Side-chain swaps in an antibody Fv against a bacterial XRE family transcriptional regulator

The starting design was an antibody Fv modelled against a bacterial XRE family transcriptional regulator, with its CDRs lying across several target helices and the adjoining loops. All structures and changes in binding described here were computed from predicted interfaces, and none was measured.

Target: MPKKPPDSPILDARYWKLMKRVAANIKRVRSERRLTQEDMLSLGFERRWFQRIESGTYSVSLPTLDRLARAFKVDVSEFFHP

Starting design: VH: EVKLLESGPGLVQPSQTLSLTCTVSGFSLDDYDVSWVRQPPGKGLEWIAAILLYGITRYNSALKSRLSINRDTSKSQVFLKMNSLQTEDTAIYFCTRPATPRQEFYWGPGTMVTVSS VL: DIQMTQSPPSLSASLGDKVTITCQASQDVSTLLAWYQQKPGKAPRQLIRYGSRLALGTPSRFSGSGSGRDFSFSISNVASEDIASYYCLQHTPKYTFGAGTKLEIK

Here is the predicted structure of the unmutated complex.
């Protein structure tokens, strides 16, 4: 299991709760597109890196979210559903 | 308006190869998955194959050795082949566009395929 | 592939009854399960998505619950228009339907 970075004033428990929500939405959208994690490799997402993204233990950047939105052919807002 | 329409041979003999076509309109095959689902007379629904974004294919494991799915995006067509037909392959064959996050599941009317000698 | 065990295979109900149908998955499918209604000679229609969410146009007398491996679908106040076969569908990367439940009104 990838570990989340240590907390800091900016990357605190509240922030990591948001990353858990984003990760859950990424997994949901991928599942709705019926793509496996293995398919993500063929789309250019390295295996361990993508596992960290979906586990919510990685601080995902906006450029990465844009890449995912393009790959899944959805709007980036899909990753922020409550 | 989203539409899907199946076409096929109707009657085929055992051991022959089934070829089905799904013609779609109202959406691009580049943007949406298409699946095939069959239903033997009086029996339940069975998913058999899908073609996804980027042309990725999925097959029902029990049927995989006999199946091939592909598409021609420019013609808005999805093709299904099934080899080595048997009488238990007799069914109505539907093509479908599964639901996306915000959009409905769509079904064609289905086409009957009878495998009989 | 994931097996879906649906029961019962058939039901006979009186108008106004509540009926319940169950599906069990061989593996955890989270909430990725839908319920379909199919009338004779027609394509299936989705009634419930994500285990419990009503699909567009589904009357509120239909309900679904469950997550993981165990799911239930209920019809309250069964009406004559509910005569149909009902199927669960798990929608992970490879779909699997339950075997179906035929509902009849006596």
């Amino acid at each position: 299991m990838p570990k989340k970075p240590p907390d800091s004033p900016i990357l605190d428990a509240r922030y990591w709760k948001l990353m858990k929500r984003v990760a859950a939405n990424i997994k949901r959208v991928r599942s709705e597109r019926r793509l496996t994690q293995e398919d993500m490799l063929s789309l250019g997402f390295e295996r361990r890196w993508f596992q960290r993204i979906e586990s919510g233990t990685y601080s995902v950047s906006l450029p990465t979210l844009d890449r995912l939105a393009r790959a899944f052919k959805v709007d980036v807002s899909e990753f922020f559903h409550p | 308006e989203v539409k899907l329409l199946e076409s096929g041979p109707g009657l085929v003999q055992p051991s022959q190869t089934l070829s089905l076509t799904c013609t779609v309109s109202g959406f691009s095959l580049d943007d949406y998955d298409v699946s095939w689902v069959r239903q033997p007379p009086g029996k339940g629904l069975e998913w058999i194959a899908a073609i996804l974004l980027y042309g990725i294919t999925r097959y029902n494991s029990a049927l995989k050795s006999r199946l091939s799915i592909n598409r021609d995006t420019s013609k808005s067509q999805v093709f299904l082949k099934m080899n080595s037909l048997q009488t238990e392959d007799t069914a109505i064959y539907f093509c479908t566009r599964p639901a996306t996050p915000r959009q409905e599941f769509y079904w064609g009317p289905g086409t009957m395929v009878t495998v009989s000698s | 592939d994931i097996q879906m065990t649906q029961s019962p295979p058939s039901l006979s109900a009186s108008l106004g009854d509540k009926v319940t149908i169950t599906c069990q998955a061989s593996q955890d499918v989270s909430t990725l399960l839908a319920w379909y209604q199919q009338k004779p000679g027609k394509a299936p229609r989705q009634l419930i998505r994500y285990g419990s969410r009503l699909a567009l146009g589904t009357p509120s007398r239909f309900s679904g619950s469950g997550s993981g491996r165990d799911f239930s679908f209920s019809i309250s106040n069964v009406a004559s228009e509910d005569i149909a076969s009902y199927y669960c569908l798990q929608h992970t990367p490879k779909y699997t339907f339950g075997a179906g439940t035929k509902l009849e009104i006596k």

Numbering runs sequentially along each chain, without an antibody numbering scheme. Target R34, in a loop, sat among heavy D33, S35 and L52 and light Y95. In CDR-H2, heavy L53 and Y54 covered target R33, L43, A71, F72 and K73, while CDR-H3 reached target E32, E78 and H81. Each design was made from, and compared with, the best one so far, called the parent.

The first design made light Y95E in CDR-L3, where the tyrosine had rested against target R34. The calculation favored it, and it became the parent. The glutamate kept that contact and added a salt bridge, while light H91 gained contact with target R34 and a hydrogen bond to the backbone of target E32. An acid probably suited the positively charged arginine better than a neutral ring did.

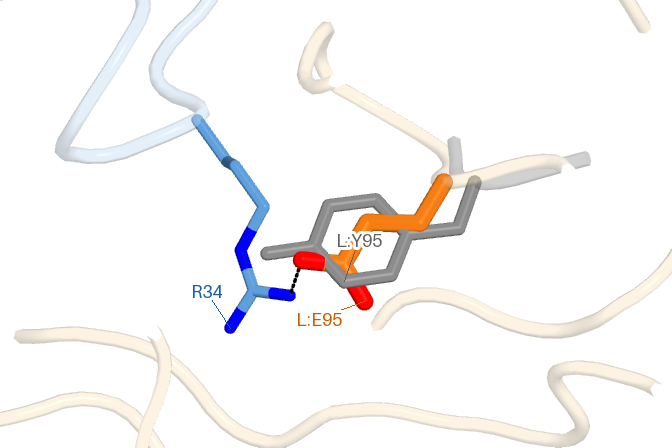
Light Y95E beside target R34, with the old side chain gray, the new one orange and the target's residues blue. Throughout, dashed lines are the polar contacts of just the one model drawn; the text goes by what most predictions agree on, which may be fewer bonds.

Next came heavy D33I + heavy P101S + light R53Y. Heavy D33 in CDR-H1 had formed a salt bridge with target R34, heavy P101 in CDR-H3 had lain against target V29, E32, V74 and E78, and light R53 in CDR-L2 had lacked a consistent partner. The modelled interface improved, and all three swaps were carried forward.

Heavy I33 now lay against target R33 and R34. Heavy S101 hydrogen-bonded to target R28 and E78 and made a backbone hydrogen bond with target E32, while light Y53 stayed unengaged. Nearby, heavy Y54 reached target K73 and heavy T100 reached target E32, although heavy D31, S35 and R58 lost hydrogen bonds. A hydroxyl plausibly suited those charged surroundings better than proline, and light E95 may have made the heavy-chain acid dispensable, but no swap can be credited separately.

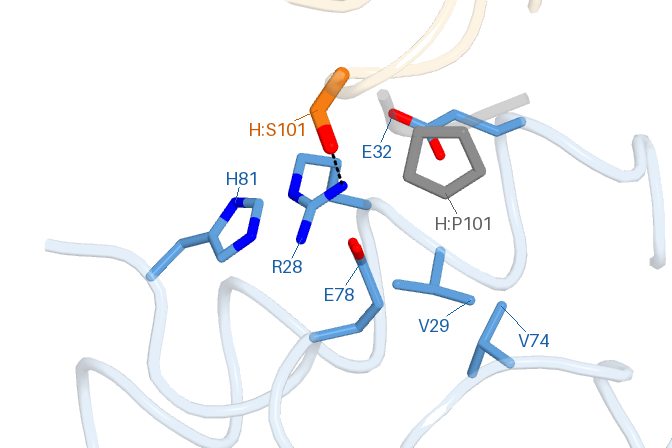
Heavy P101S with target R28, V29, E32, V74, E78 and H81.

Light S30D changed a CDR-L1 serine that only grazed target K27. The modelled interface stayed about level, so the parent was kept. The aspartate did form a salt bridge with that lysine, but the attraction may have been offset by the cost of stripping water from both charges.

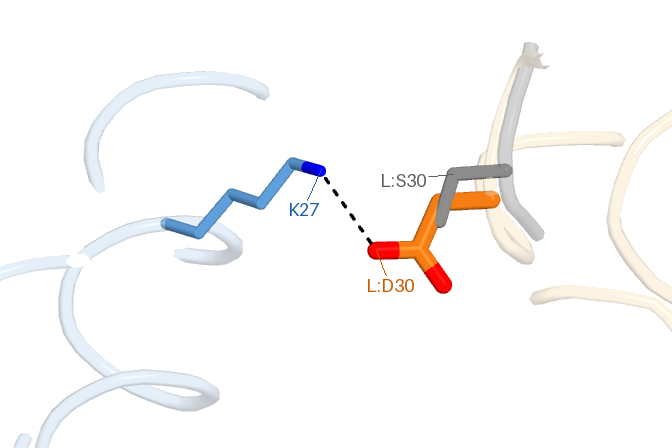
Light S30D beside target K27.

Heavy P98M replaced a CDR-H3 proline in marginal contact with target R34. This design was disfavored and dropped. Methionine made fuller contact with the arginine, but heavy T100 and S101 lost interactions with target E32, and heavy Y54 lost its contact with target K73. The proline may have been holding the loop in a shape that positioned its neighbors.

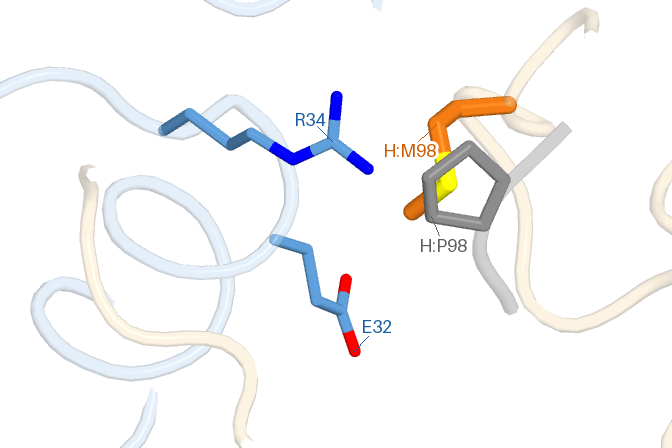
Heavy P98M with target E32 and R34.

In CDR-H2, heavy L52W put tryptophan in place of a leucine that leaned on target R34. The modelled interface deteriorated sharply, and the parent stood. The Fv could not be placed reliably on the target, so there were no new contacts to read. A reasonable guess is that the indole was too large for the space beside the arginine.

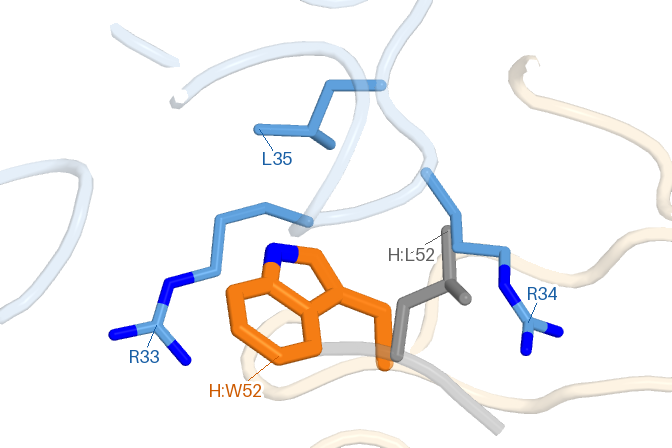
Heavy L52W with target R33, R34 and L35.

Another design combined heavy L52W + I56S + R102K. In the parent, heavy L52 touched target R34, heavy I56 in the same loop touched target D39, and heavy R102 in CDR-H3 had a salt bridge to target E78 and a hydrogen bond to target H81. The calculation strongly disfavored the combination, which was discarded. Again no trustworthy arrangement emerged. The tryptophan had done as much alone, so this said little about the other two swaps.

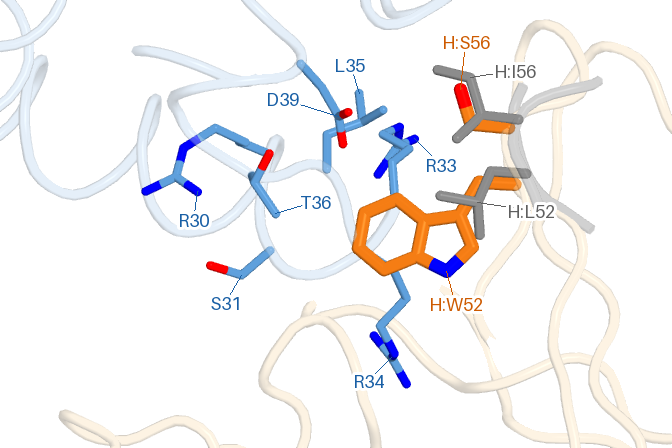
Heavy L52W + I56S laid onto the parent's pose, with target R33, R34, L35, T36 and D39.

Heavy P98S put a small polar residue at the CDR-H3 proline that skimmed target R34. The modelled interface deteriorated, and proline stayed. Serine touched the arginine just as faintly, while heavy T100 lost contact with target E32. With both a small and a large replacement disfavored, the backbone restraint of proline looked more important than side-chain size.

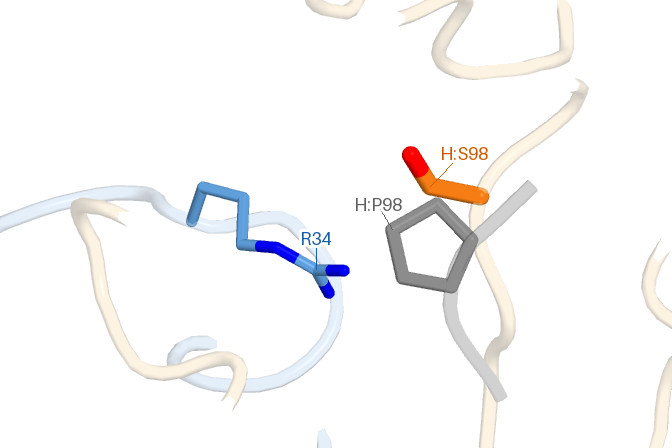
Heavy P98S beside target R34.

Light H91Q exchanged a CDR-L3 histidine that sat against target R34. This swap was favored by the calculation and entered the parent. Glutamine sat against the same arginine, and heavy S101 lost its hydrogen bond to target E78. A flexible amide might fit more easily there than a ring, but the contacts did not explain the gain.

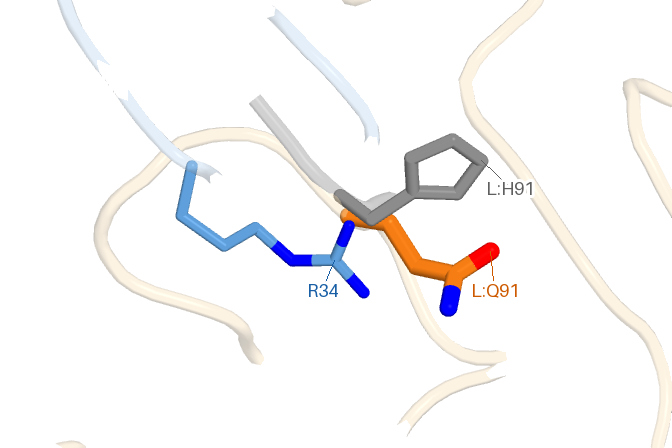
Light H91Q beside target R34.

Light L32I altered the CDR-L1 leucine resting on target S31, in a helix. The calculation disfavored it, so leucine was retained. Isoleucine made only glancing contact with the serine. The two side chains are the same size, but isoleucine branches closer to the backbone, which probably put its bulk farther from the helix.

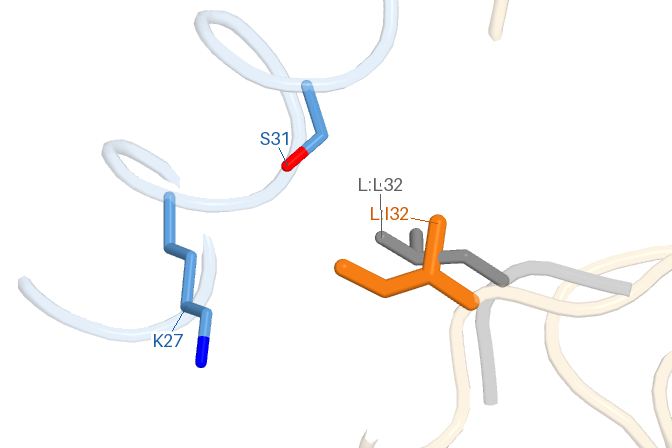
Light L32I with target K27 and S31.

Light S30D was then tried on the updated parent, where the serine had no consistent target contact. The calculation was essentially indifferent, and the swap was not kept. The salt bridge to target K27 appeared again, showing that a new charge pair need not raise predicted affinity.

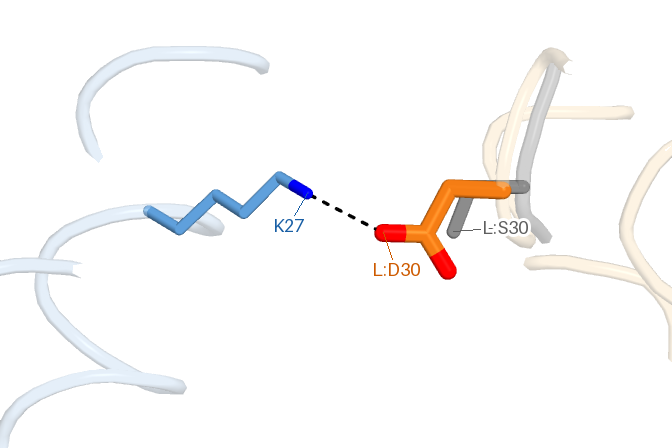
Light S30D and target K27.

Three loops changed together in heavy L53F + heavy S101K + light P93E. Heavy L53 had nestled against target R33, F72 and K73, heavy S101 had hydrogen-bonded with target R28 and E32, and light P93 had touched target R34 and T36. The design was heavily disfavored and set aside. Its placement was too uncertain to assign contacts. Lysine near target R28 could have brought repulsion or crowding, and losing the proline could have loosened CDR-L3, but the causes could not be separated.

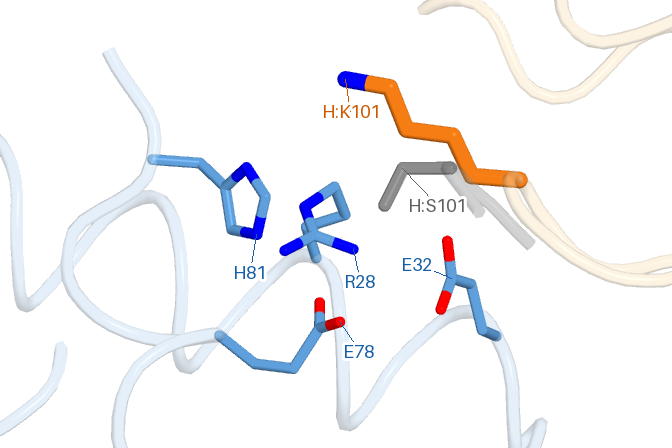
Heavy S101K with target R28, E32, E78 and H81.

Heavy Y54D replaced the CDR-H2 tyrosine that lay across target L43, A71 and K73 and hydrogen-bonded to the alanine's backbone. A large deterioration of the modelled interface followed, and the parent was unchanged. Aspartate kept only a faint contact with target L43. It was probably too short to reach the backbone and too polar for this largely nonpolar patch, even with a lysine nearby.

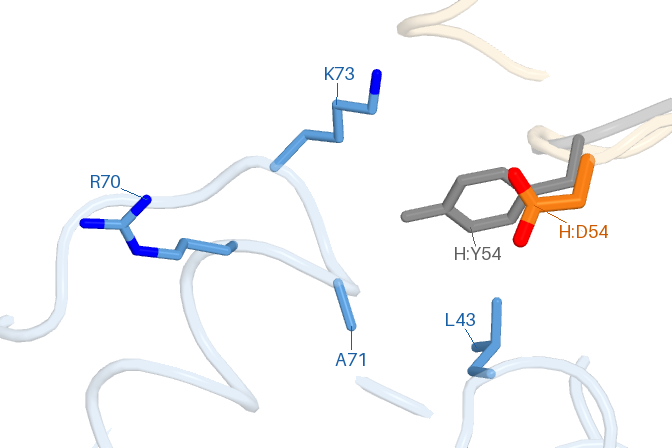
Heavy Y54D with target L43, R70, A71 and K73.

Heavy I33M + L53F changed the isoleucine touching target R33 and R34 and the leucine touching target R33, F72 and K73. The pair was disfavored by the calculation and went no further. Phenylalanine added contact with target L35, and heavy R58 regained its hydrogen bond to the backbone of target R34. However, methionine lost target R33 and heavy Y54 lost target K73. The new shapes may have fitted less well despite remaining hydrophobic, though neither swap was tested alone.

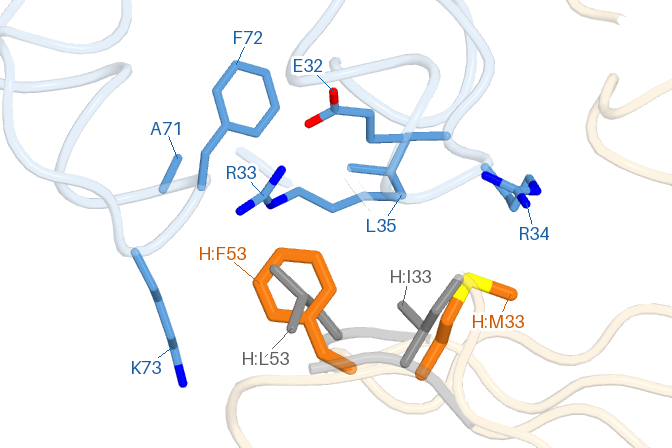
Heavy I33M + L53F with target R33, R34, L35, F72 and K73.

In heavy Y32N + light S30D, neither the CDR-H1 tyrosine nor the CDR-L1 serine had been in steady contact with the target. The modelled interface improved, making this the new parent. Heavy N32 brushed target R33, and light D30 paired with target K27. Hydrogen bonds also returned between heavy D31 and target R33, heavy R58 and target R34, and heavy S101 and target E78. Because light S30D alone had been neutral on the same parent, heavy Y32N appeared to make the difference, by itself or together with the aspartate. It may have let CDR-H1 settle more closely against the target.

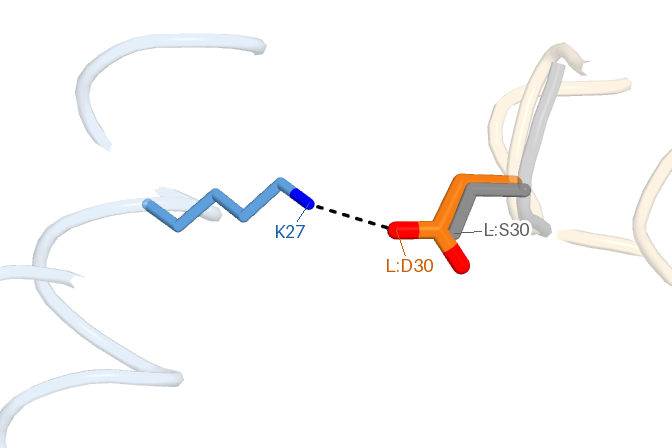
Light S30D next to target K27.

Heavy D30T changed a CDR-H1 aspartate that had a backbone hydrogen bond with target K73. The result was neither favored nor disfavored, and the aspartate remained. Threonine hardly reached the lysine, and heavy S101 lost its bond to target E78, suggesting that neither interaction was decisive.

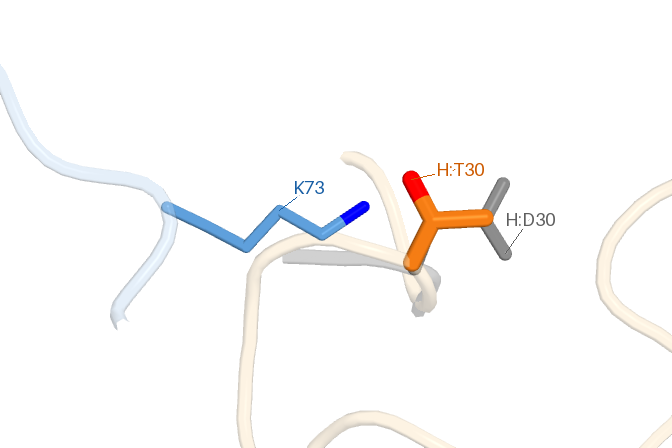
Heavy D30T beside target K73.

Heavy P98G removed the side chain of the CDR-H3 proline at the edge of target R34. Here the modelled interface deteriorated, leaving the parent in place. Glycine made no lasting target contact, and heavy D31 lost its backbone hydrogen bond with target R33. As with methionine and serine, a less constrained loop was the likely cost.

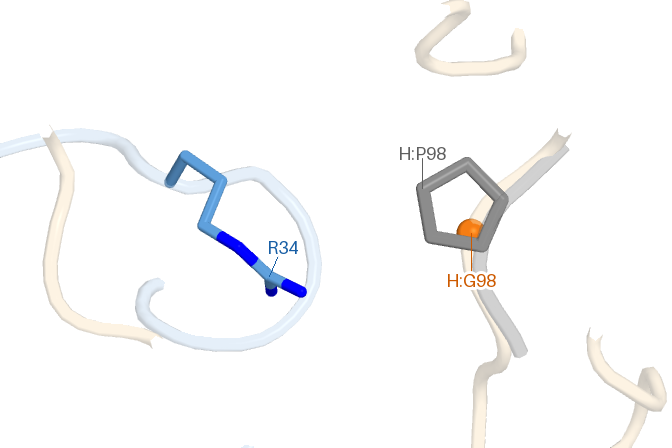
Heavy P98G beside target R34.

Heavy L53N put an amide where leucine had lain against target R33, F72 and K73. The calculation disfavored this by a wide margin, and it was rejected. Asparagine retained only a slight touch on target R33, while heavy D31 lost its bond to that arginine and heavy Y54 lost contact with target K73. The site probably needed a nonpolar partner for the phenyl ring and the hydrocarbon stems of the arginine and lysine.

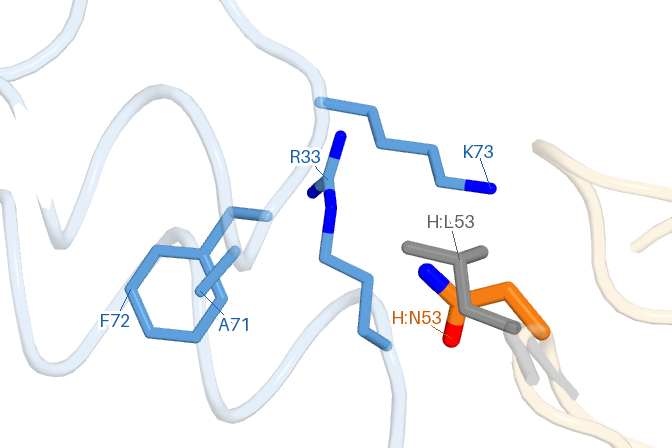
Heavy L53N with target R33, A71, F72 and K73.

The best design overall carried heavy Y32N + D33I + P101S and light S30D + R53Y + H91Q + Y95E. The calculation strongly favored it over the start, and its interface was predicted with confidence.

Final design: VH: EVKLLESGPGLVQPSQTLSLTCTVSGFSLDDNIVSWVRQPPGKGLEWIAAILLYGITRYNSALKSRLSINRDTSKSQVFLKMNSLQTEDTAIYFCTRPATSRQEFYWGPGTMVTVSS VL: DIQMTQSPPSLSASLGDKVTITCQASQDVDTLLAWYQQKPGKAPRQLIRYGSYLALGTPSRFSGSGSGRDFSFSISNVASEDIASYYCLQQTPKETFGAGTKLEIK

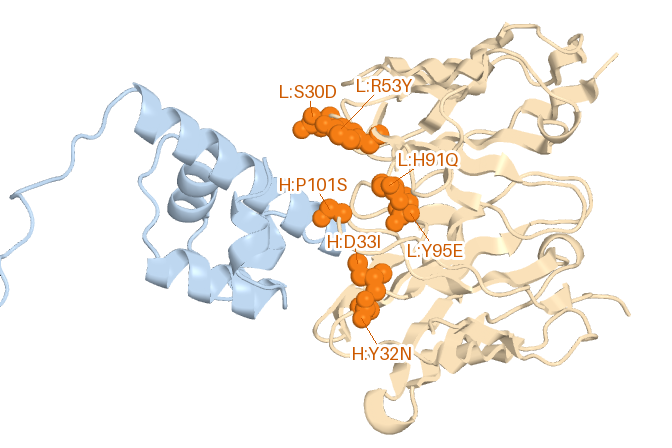
The whole final complex, with the target pale blue, the binder pale orange and side chains that differ from the start as orange spheres.

For this target, the predictions favor surrounding target R34 with an acid at light 95, glutamine nearby at light 91, and moderately sized aliphatic residues at heavy 33 and 52. They also favor leucine at heavy 53 and tyrosine at heavy 54 over the patch around target L43, A71, F72 and K73. The preferred design met target R28, E32 and E78 with polar groups from heavy S101, heavy R102 and light Y50, and paired heavy D31 with target K73 and heavy R58 with target D39, although none of these was tested alone. Residues with little direct contact mattered too, with proline preferred at heavy 98 and asparagine at heavy 32, the latter seen only alongside light D30.

The predictions argue against tryptophan at heavy 52, short polar residues at heavy 53 or 54, isoleucine at light 32, and giving up the proline at heavy 98. A salt bridge to target K27 is tolerated, but by itself it is not expected to strengthen binding.